# An antibody Fv against a Streptomyces DUF222 domain-containing protein

Target sequence, possibly a single domain of the protein: MTARGDNKLTPSRLGFEARPVNATQEQTDCSAPTTATMRAAATWFLDQPTLPRHESLKLWHQDLGGFLRHLMPAIEALAADLPENDVPARVAMVGVGEARRRLHEPEAAGLLGEAQRVQRMARSVVALCDHHDALAGMRMCLACDKPIEDGETWLPYDKFSPSGGAAQSGRIHASCASVGRPRR

Starting Fv: VH: EVQLLESGGGVVQPGGSLRLSCAASGFTFSSQAMNWVRQAPGRGLEWVSAIAGSTGSTYYADSVKGRFTISRDNSKNTLYLQMNSLRAEDTAVYYCAKASAFSQDYVGASIIDYWGQGTLVTVSS VL: DIVMTQSPLSLPVTPGEPASISCRSSQSLLYDDGYSLLDWYLQKPGQSPQLLIYLASDRASGVPDRFSGSGSGTDFTLKISRVEAEDVGVYYCMQGLEPPYTFGQGTRLEIK

The site is mostly helical, with hydrophobic V87, V91 and V94 among charged residues such as R90, E98, R101 and D130. H: and L: mark the binder's heavy and light chains, and target residues have no prefix. Numbering is sequential along each chain.

All structures and changes in affinity here are computed, not measured. Each variant is compared with the baseline, the best design so far.

## H:S31A and L:Y54W

What happens when two hydroxyl-bearing side chains are replaced?

Prediction: Affinity falls sharply, and no reliable pose emerges. In the baseline, H:S31 hydrogen-bonds to the A134 backbone, while framework residue L:Y54 bonds to the N85 backbone and lies against V87 and R90. Losing either hydroxyl could matter.

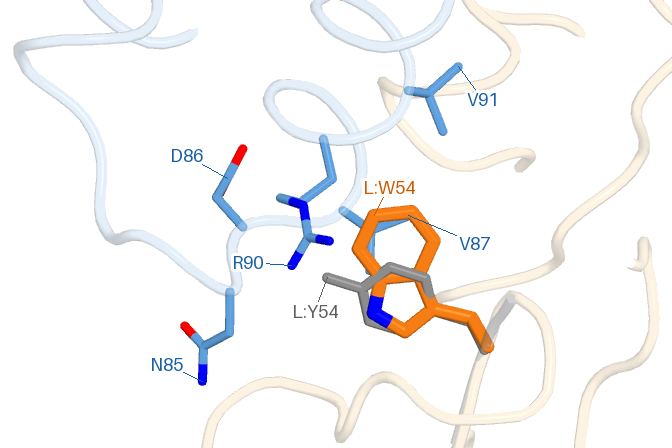
L:Y54W is overlaid on the baseline pose near N85, V87 and R90, with the old side chain gray, the new one orange and the target blue. Only one of the repeated predictions is pictured each time, with dashes for its possible hydrogen bonds; a bond that most other predictions lack is treated as absent in the text.

## L:Y31Q and L:Y35L

How do non-aromatic residues fare in CDR-L1?

Prediction: The variant ranks far worse, with its placement uncertain. Both original tyrosines cover V94, and L:Y31 also hydrogen-bonds to E98. Glutamine and leucine may lack the broad faces needed there.

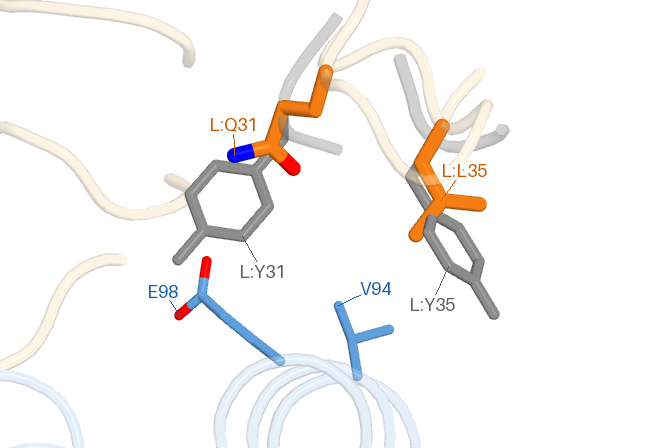
L:Y31Q and L:Y35L are shown on the baseline pose beside V94 and E98.

## H:G26L and L:Y54R

What do a CDR-H1 leucine and a framework arginine do?

Prediction: Affinity drops steeply, leaving no dependable pose. H:G26 has no steady target contact, though leucine could strain its loop. Arginine at L:54 would put positive charge beside R90, where tyrosine offered a neutral ring.

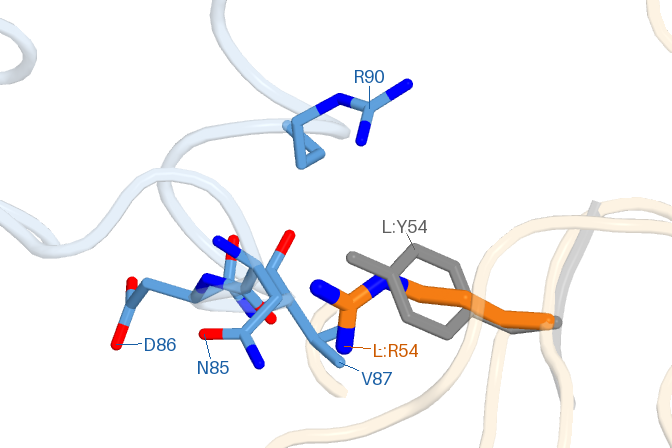
L:Y54R is placed on the baseline pose near N85, V87 and R90.

## H:D113Q and L:R59Y

What follows from removing a charge on each chain?

Prediction: The variant comes out far behind and cannot be placed with confidence. H:D113 in CDR-H3 rests against V87, while L:R59 in CDR-L2 only grazes N85. These modest contacts do not explain so large a loss.

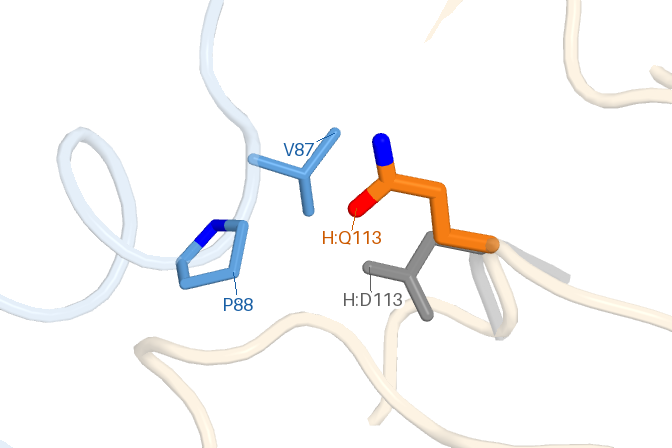
H:D113Q is overlaid on the baseline pose beside V87 and P88.

## H:S31D and H:S100G

How does an acid in CDR-H1 combine with glycine in CDR-H3?

Prediction: The pair is expected to reduce affinity greatly, and the binding geometry is unresolved. Aspartate would sit near acidic D133, which H:S31 touches. Glycine removes the side chain lying against V91 and may loosen the loop.

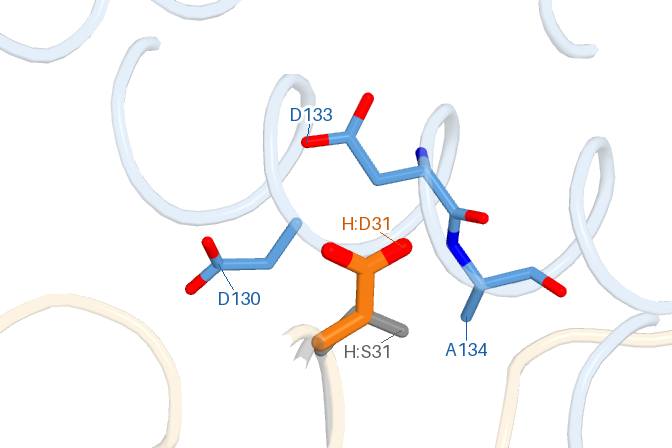
H:S31D is shown on the baseline pose near D130, D133 and A134.

## H:A101L and H:I111L

What is the effect of two leucines in CDR-H3?

Prediction: The variant ranks worse. H:L101 gains a backbone hydrogen bond to H131, which alanine only brushed. However, H:L111 keeps only V87 of isoleucine's V87 and V91 contacts, and H:Q104 leaves D130. The lost packing may outweigh the new bond.

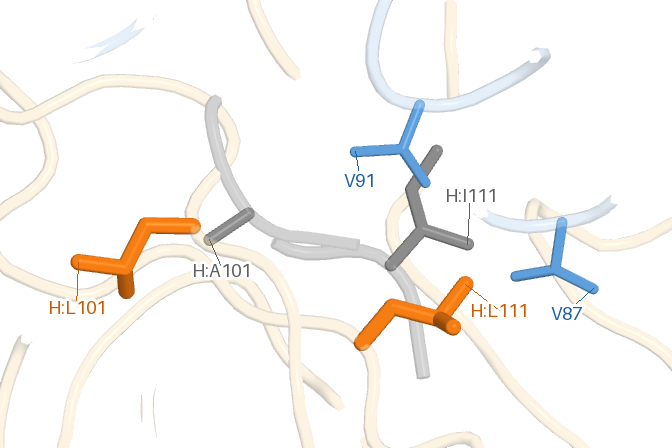
H:A101L and H:I111L are shown with V87 and V91.

## L:Y35L and L:Y54R

How do these two replacements behave together?

Prediction: Affinity falls a long way, with no trustworthy pose. The rings that met V94, V87 and R90 are gone, along with the hydroxyl near N85. Both replacements have appeared only in pairs, so their separate costs are unknown.

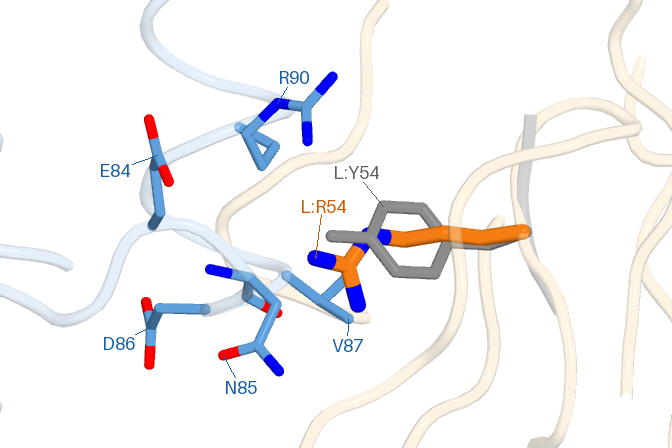
L:Y54R is laid onto the baseline pose near N85, V87 and R90.

## H:T28S and H:S100T

What happens when CDR-H1 loses a methyl group and CDR-H3 gains one?

Prediction: Affinity rises, and this variant becomes the baseline. The pose shifts, and H:T100 reaches P88 as well as serine's partner V91. Position H:28 stays peripheral, brushing only A134 where it also skimmed D133 and G137. Threonine's methyl plausibly suits the nonpolar P88 and V91 surface, though neither replacement is tested alone.

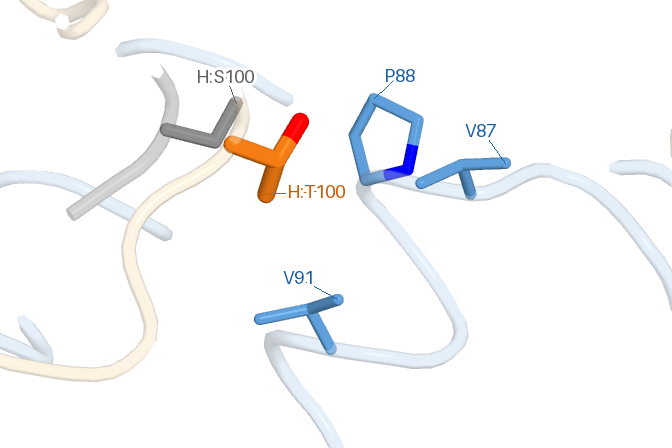
H:S100T is shown beside V87, P88 and V91.

## H:S28K and L:Y54Q

How do lysine at the periphery and glutamine in the framework fare?

Prediction: The variant ranks far worse and has no convincing pose. H:S28 makes only a glancing contact with A134. Glutamine can hydrogen-bond but lacks tyrosine's ring against V87 and R90. Together with the tryptophan and arginine results, this suggests that L:54 needs tyrosine's particular shape and hydroxyl.

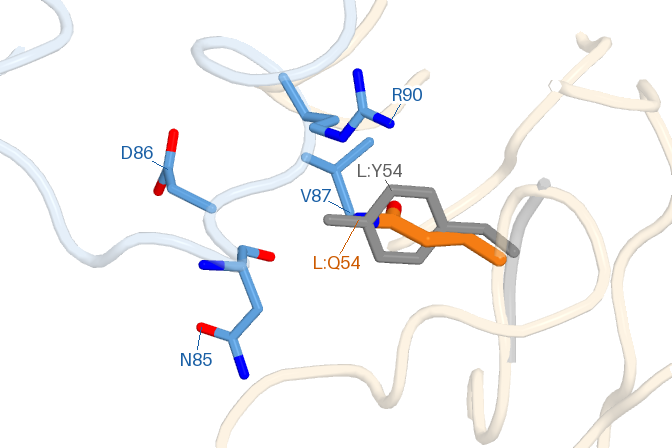
L:Y54Q is overlaid on the baseline pose near N85, V87 and R90.

## L:Y31W and L:D58E

What do a larger ring and a longer acid do?

Prediction: The variant comes out behind. L:W31 touches E98 but loses tyrosine's hydrogen bond to it and the V94 contact. In CDR-L2, L:E58 preserves the R90 salt bridge, while L:L55 loses contact with R90. Keeping the charge pair apparently cannot offset the altered fit.

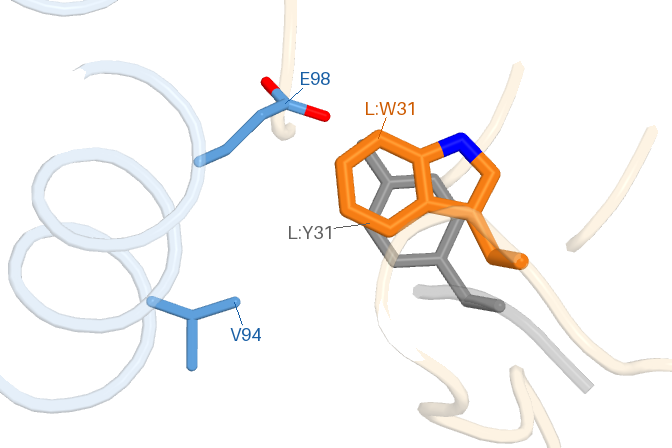
L:Y31W is shown with V94 and E98.

## H:Q32W and L:Y31F

What follows from tryptophan in CDR-H1 and phenylalanine in CDR-L1?

Prediction: Affinity falls substantially. H:W32 lies against P88 and A134, where glutamine only skimmed A134. L:F31 has no hydroxyl for E98 and barely reaches it, and both this residue and H:F102 leave V94. The added packing seems a poor exchange for these contacts.

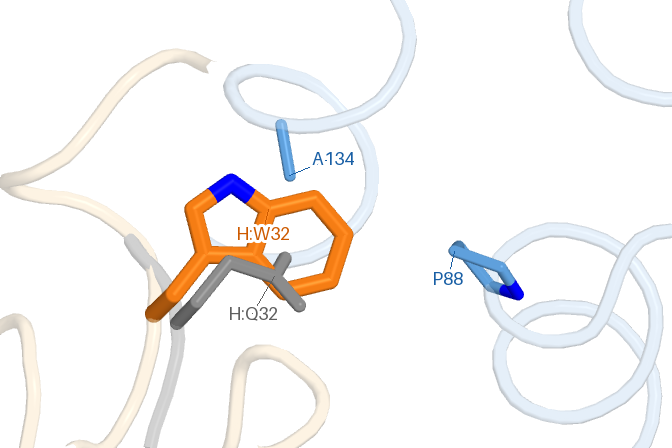
H:Q32W is shown beside P88 and A134.

## H:F102L and H:D105T

How does CDR-H3 respond to giving up a ring and a charge?

Prediction: The variant ranks worse. H:L102 still covers V91 and V94 but lacks phenylalanine's backbone bond to H131. H:T105 meets V126, whereas aspartate grazed R123.

Elsewhere, H:S25 gains a bond to the A167 backbone, and L:Y31 shifts its packing from V94 to E98. H:I111 loses V87 and L:Y54 loses its N85 bond, suggesting that the whole Fv sits less well.

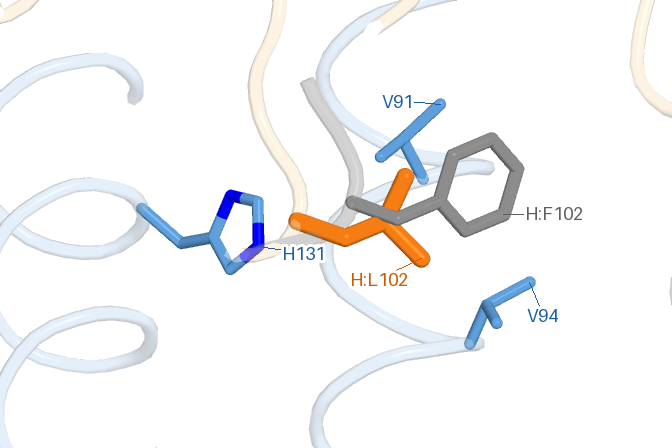
H:F102L is shown with V91, V94 and H131.

## H:S103D and H:D105T

What happens when an acid moves along CDR-H3?

Prediction: The pair is expected to enhance affinity, and it joins the baseline. In a shifted pose, H:D103 forms a salt bridge with R123, where serine only brushed A127. H:T105 hydrogen-bonds to the same arginine, which H:D105 hardly reached. H:S54 loses its bond to D130.

Position H:103 appears to place the acid better. H:D105T also appears in the preceding, lower-ranked variant, so it does not guarantee a gain.

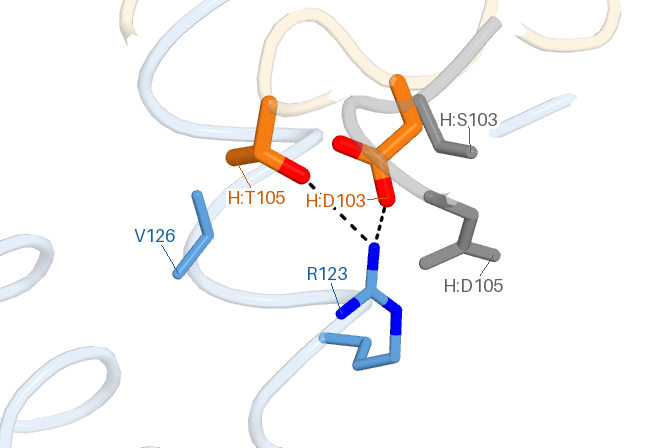
H:S103D and H:D105T are shown near R123 and V126, with the old binder laid onto the new pose.

## H:A101I and L:D32S

How do added bulk in CDR-H3 and a neutral residue in CDR-L1 combine?

Prediction: Affinity falls. Like alanine, H:I101 only skims V91 and H131. L:S32 removes a like charge beside E98 and hydrogen-bonds to E98 and R101, but gives up aspartate's R101 salt bridge.

H:D103 and H:T105 gain packing on A127 and V126, respectively, while L:Y31 loses its E98 bond and L:L55 leaves R90. The salt bridge may be worth the nearby repulsion.

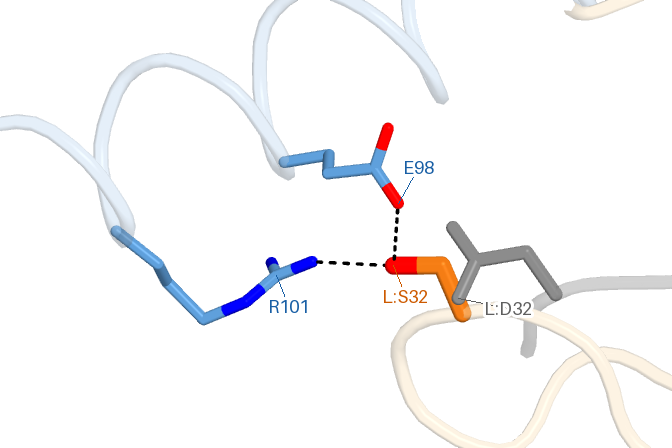
L:D32S is shown with E98 and R101.

## L:L55W and L:D58W

What do two tryptophans do in CDR-L2?

Prediction: The variant comes out behind. L:W55 extends leucine's R90 contact to V91 and V94, and L:W58 trades the R90 salt bridge for packing on N85 and R90. H:S54 regains its D130 bond and H:T100 reaches V87.

However, CDR-L1 loses the L:Y31 bond to E98, the L:D32 bridge to R101 and L:D33's packing on R101. Extra bulk seems to cost well-matched polar contacts.

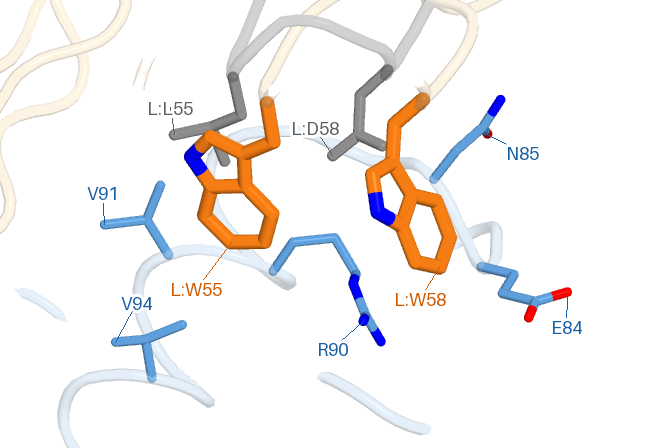
L:L55W and L:D58W are shown near N85, R90, V91 and V94.

## H:A101S and L:Y31M

How do serine in CDR-H3 and methionine in CDR-L1 fare?

Prediction: The variant ranks worse. H:S101 remains as marginal to V91 and H131 as alanine. L:M31 holds neither of tyrosine's partners, V94 and E98, and L:D33 loses its packing and salt bridge with R101. Tyrosine may help seat the whole loop.

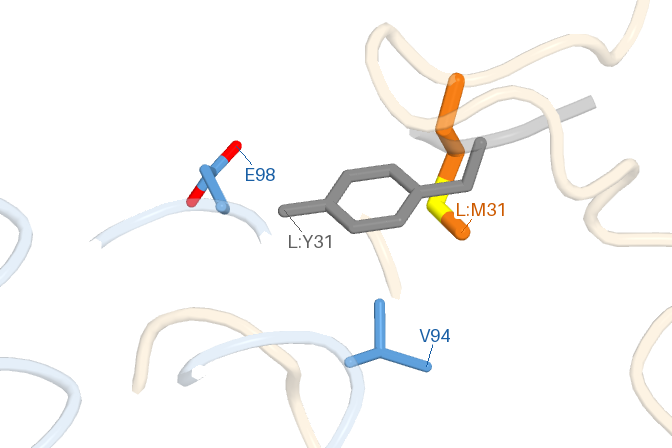
L:Y31M is shown with V94 and E98.

## The resulting design

The best design carries H:T28S, H:S100T, H:S103D and H:D105T. It ranks far better than the start in the prediction, and its interface is modelled with moderate confidence.

Final sequence: VH: EVQLLESGGGVVQPGGSLRLSCAASGFSFSSQAMNWVRQAPGRGLEWVSAIAGSTGSTYYADSVKGRFTISRDNSKNTLYLQMNSLRAEDTAVYYCAKATAFDQTYVGASIIDYWGQGTLVTVSS VL: DIVMTQSPLSLPVTPGEPASISCRSSQSLLYDDGYSLLDWYLQKPGQSPQLLIYLASDRASGVPDRFSGSGSGTDFTLKISRVEAEDVGVYYCMQGLEPPYTFGQGTRLEIK

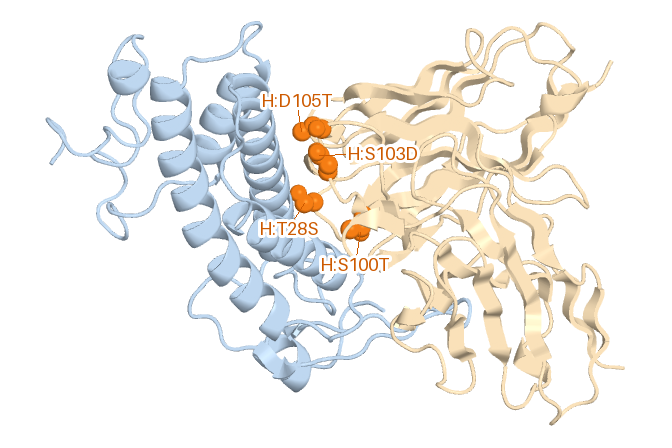
The final complex shows the target in pale blue, the binder in pale orange and the changed side chains as orange spheres.

## What this target wants

Because every variant pairs two replacements, preferences at single positions are inferences. The predictions favor close-fitting cover for the nonpolar patch: threonine at H:100 against P88 and V91, phenylalanine at H:102 against V91 and V94, and isoleucine at H:111 against V87, which H:D113 also touches.

They favor tyrosine at L:31, L:35 and L:54. These rings cover V94, V87 and R90, with L:Y31 also bonding to E98 and L:Y54 to the N85 backbone.

The target's arginines are best matched by acids: L:D58 for R90, L:D32 and L:D33 for R101, and H:D103 for R123, supported by a hydrogen bond from H:T105.

The predictions argue against replacing the three tyrosines, giving up those salt bridges, or changing H:S31 or H:A101. They also discourage adding tryptophan for contact area, since the extra packing here comes with lost contacts elsewhere.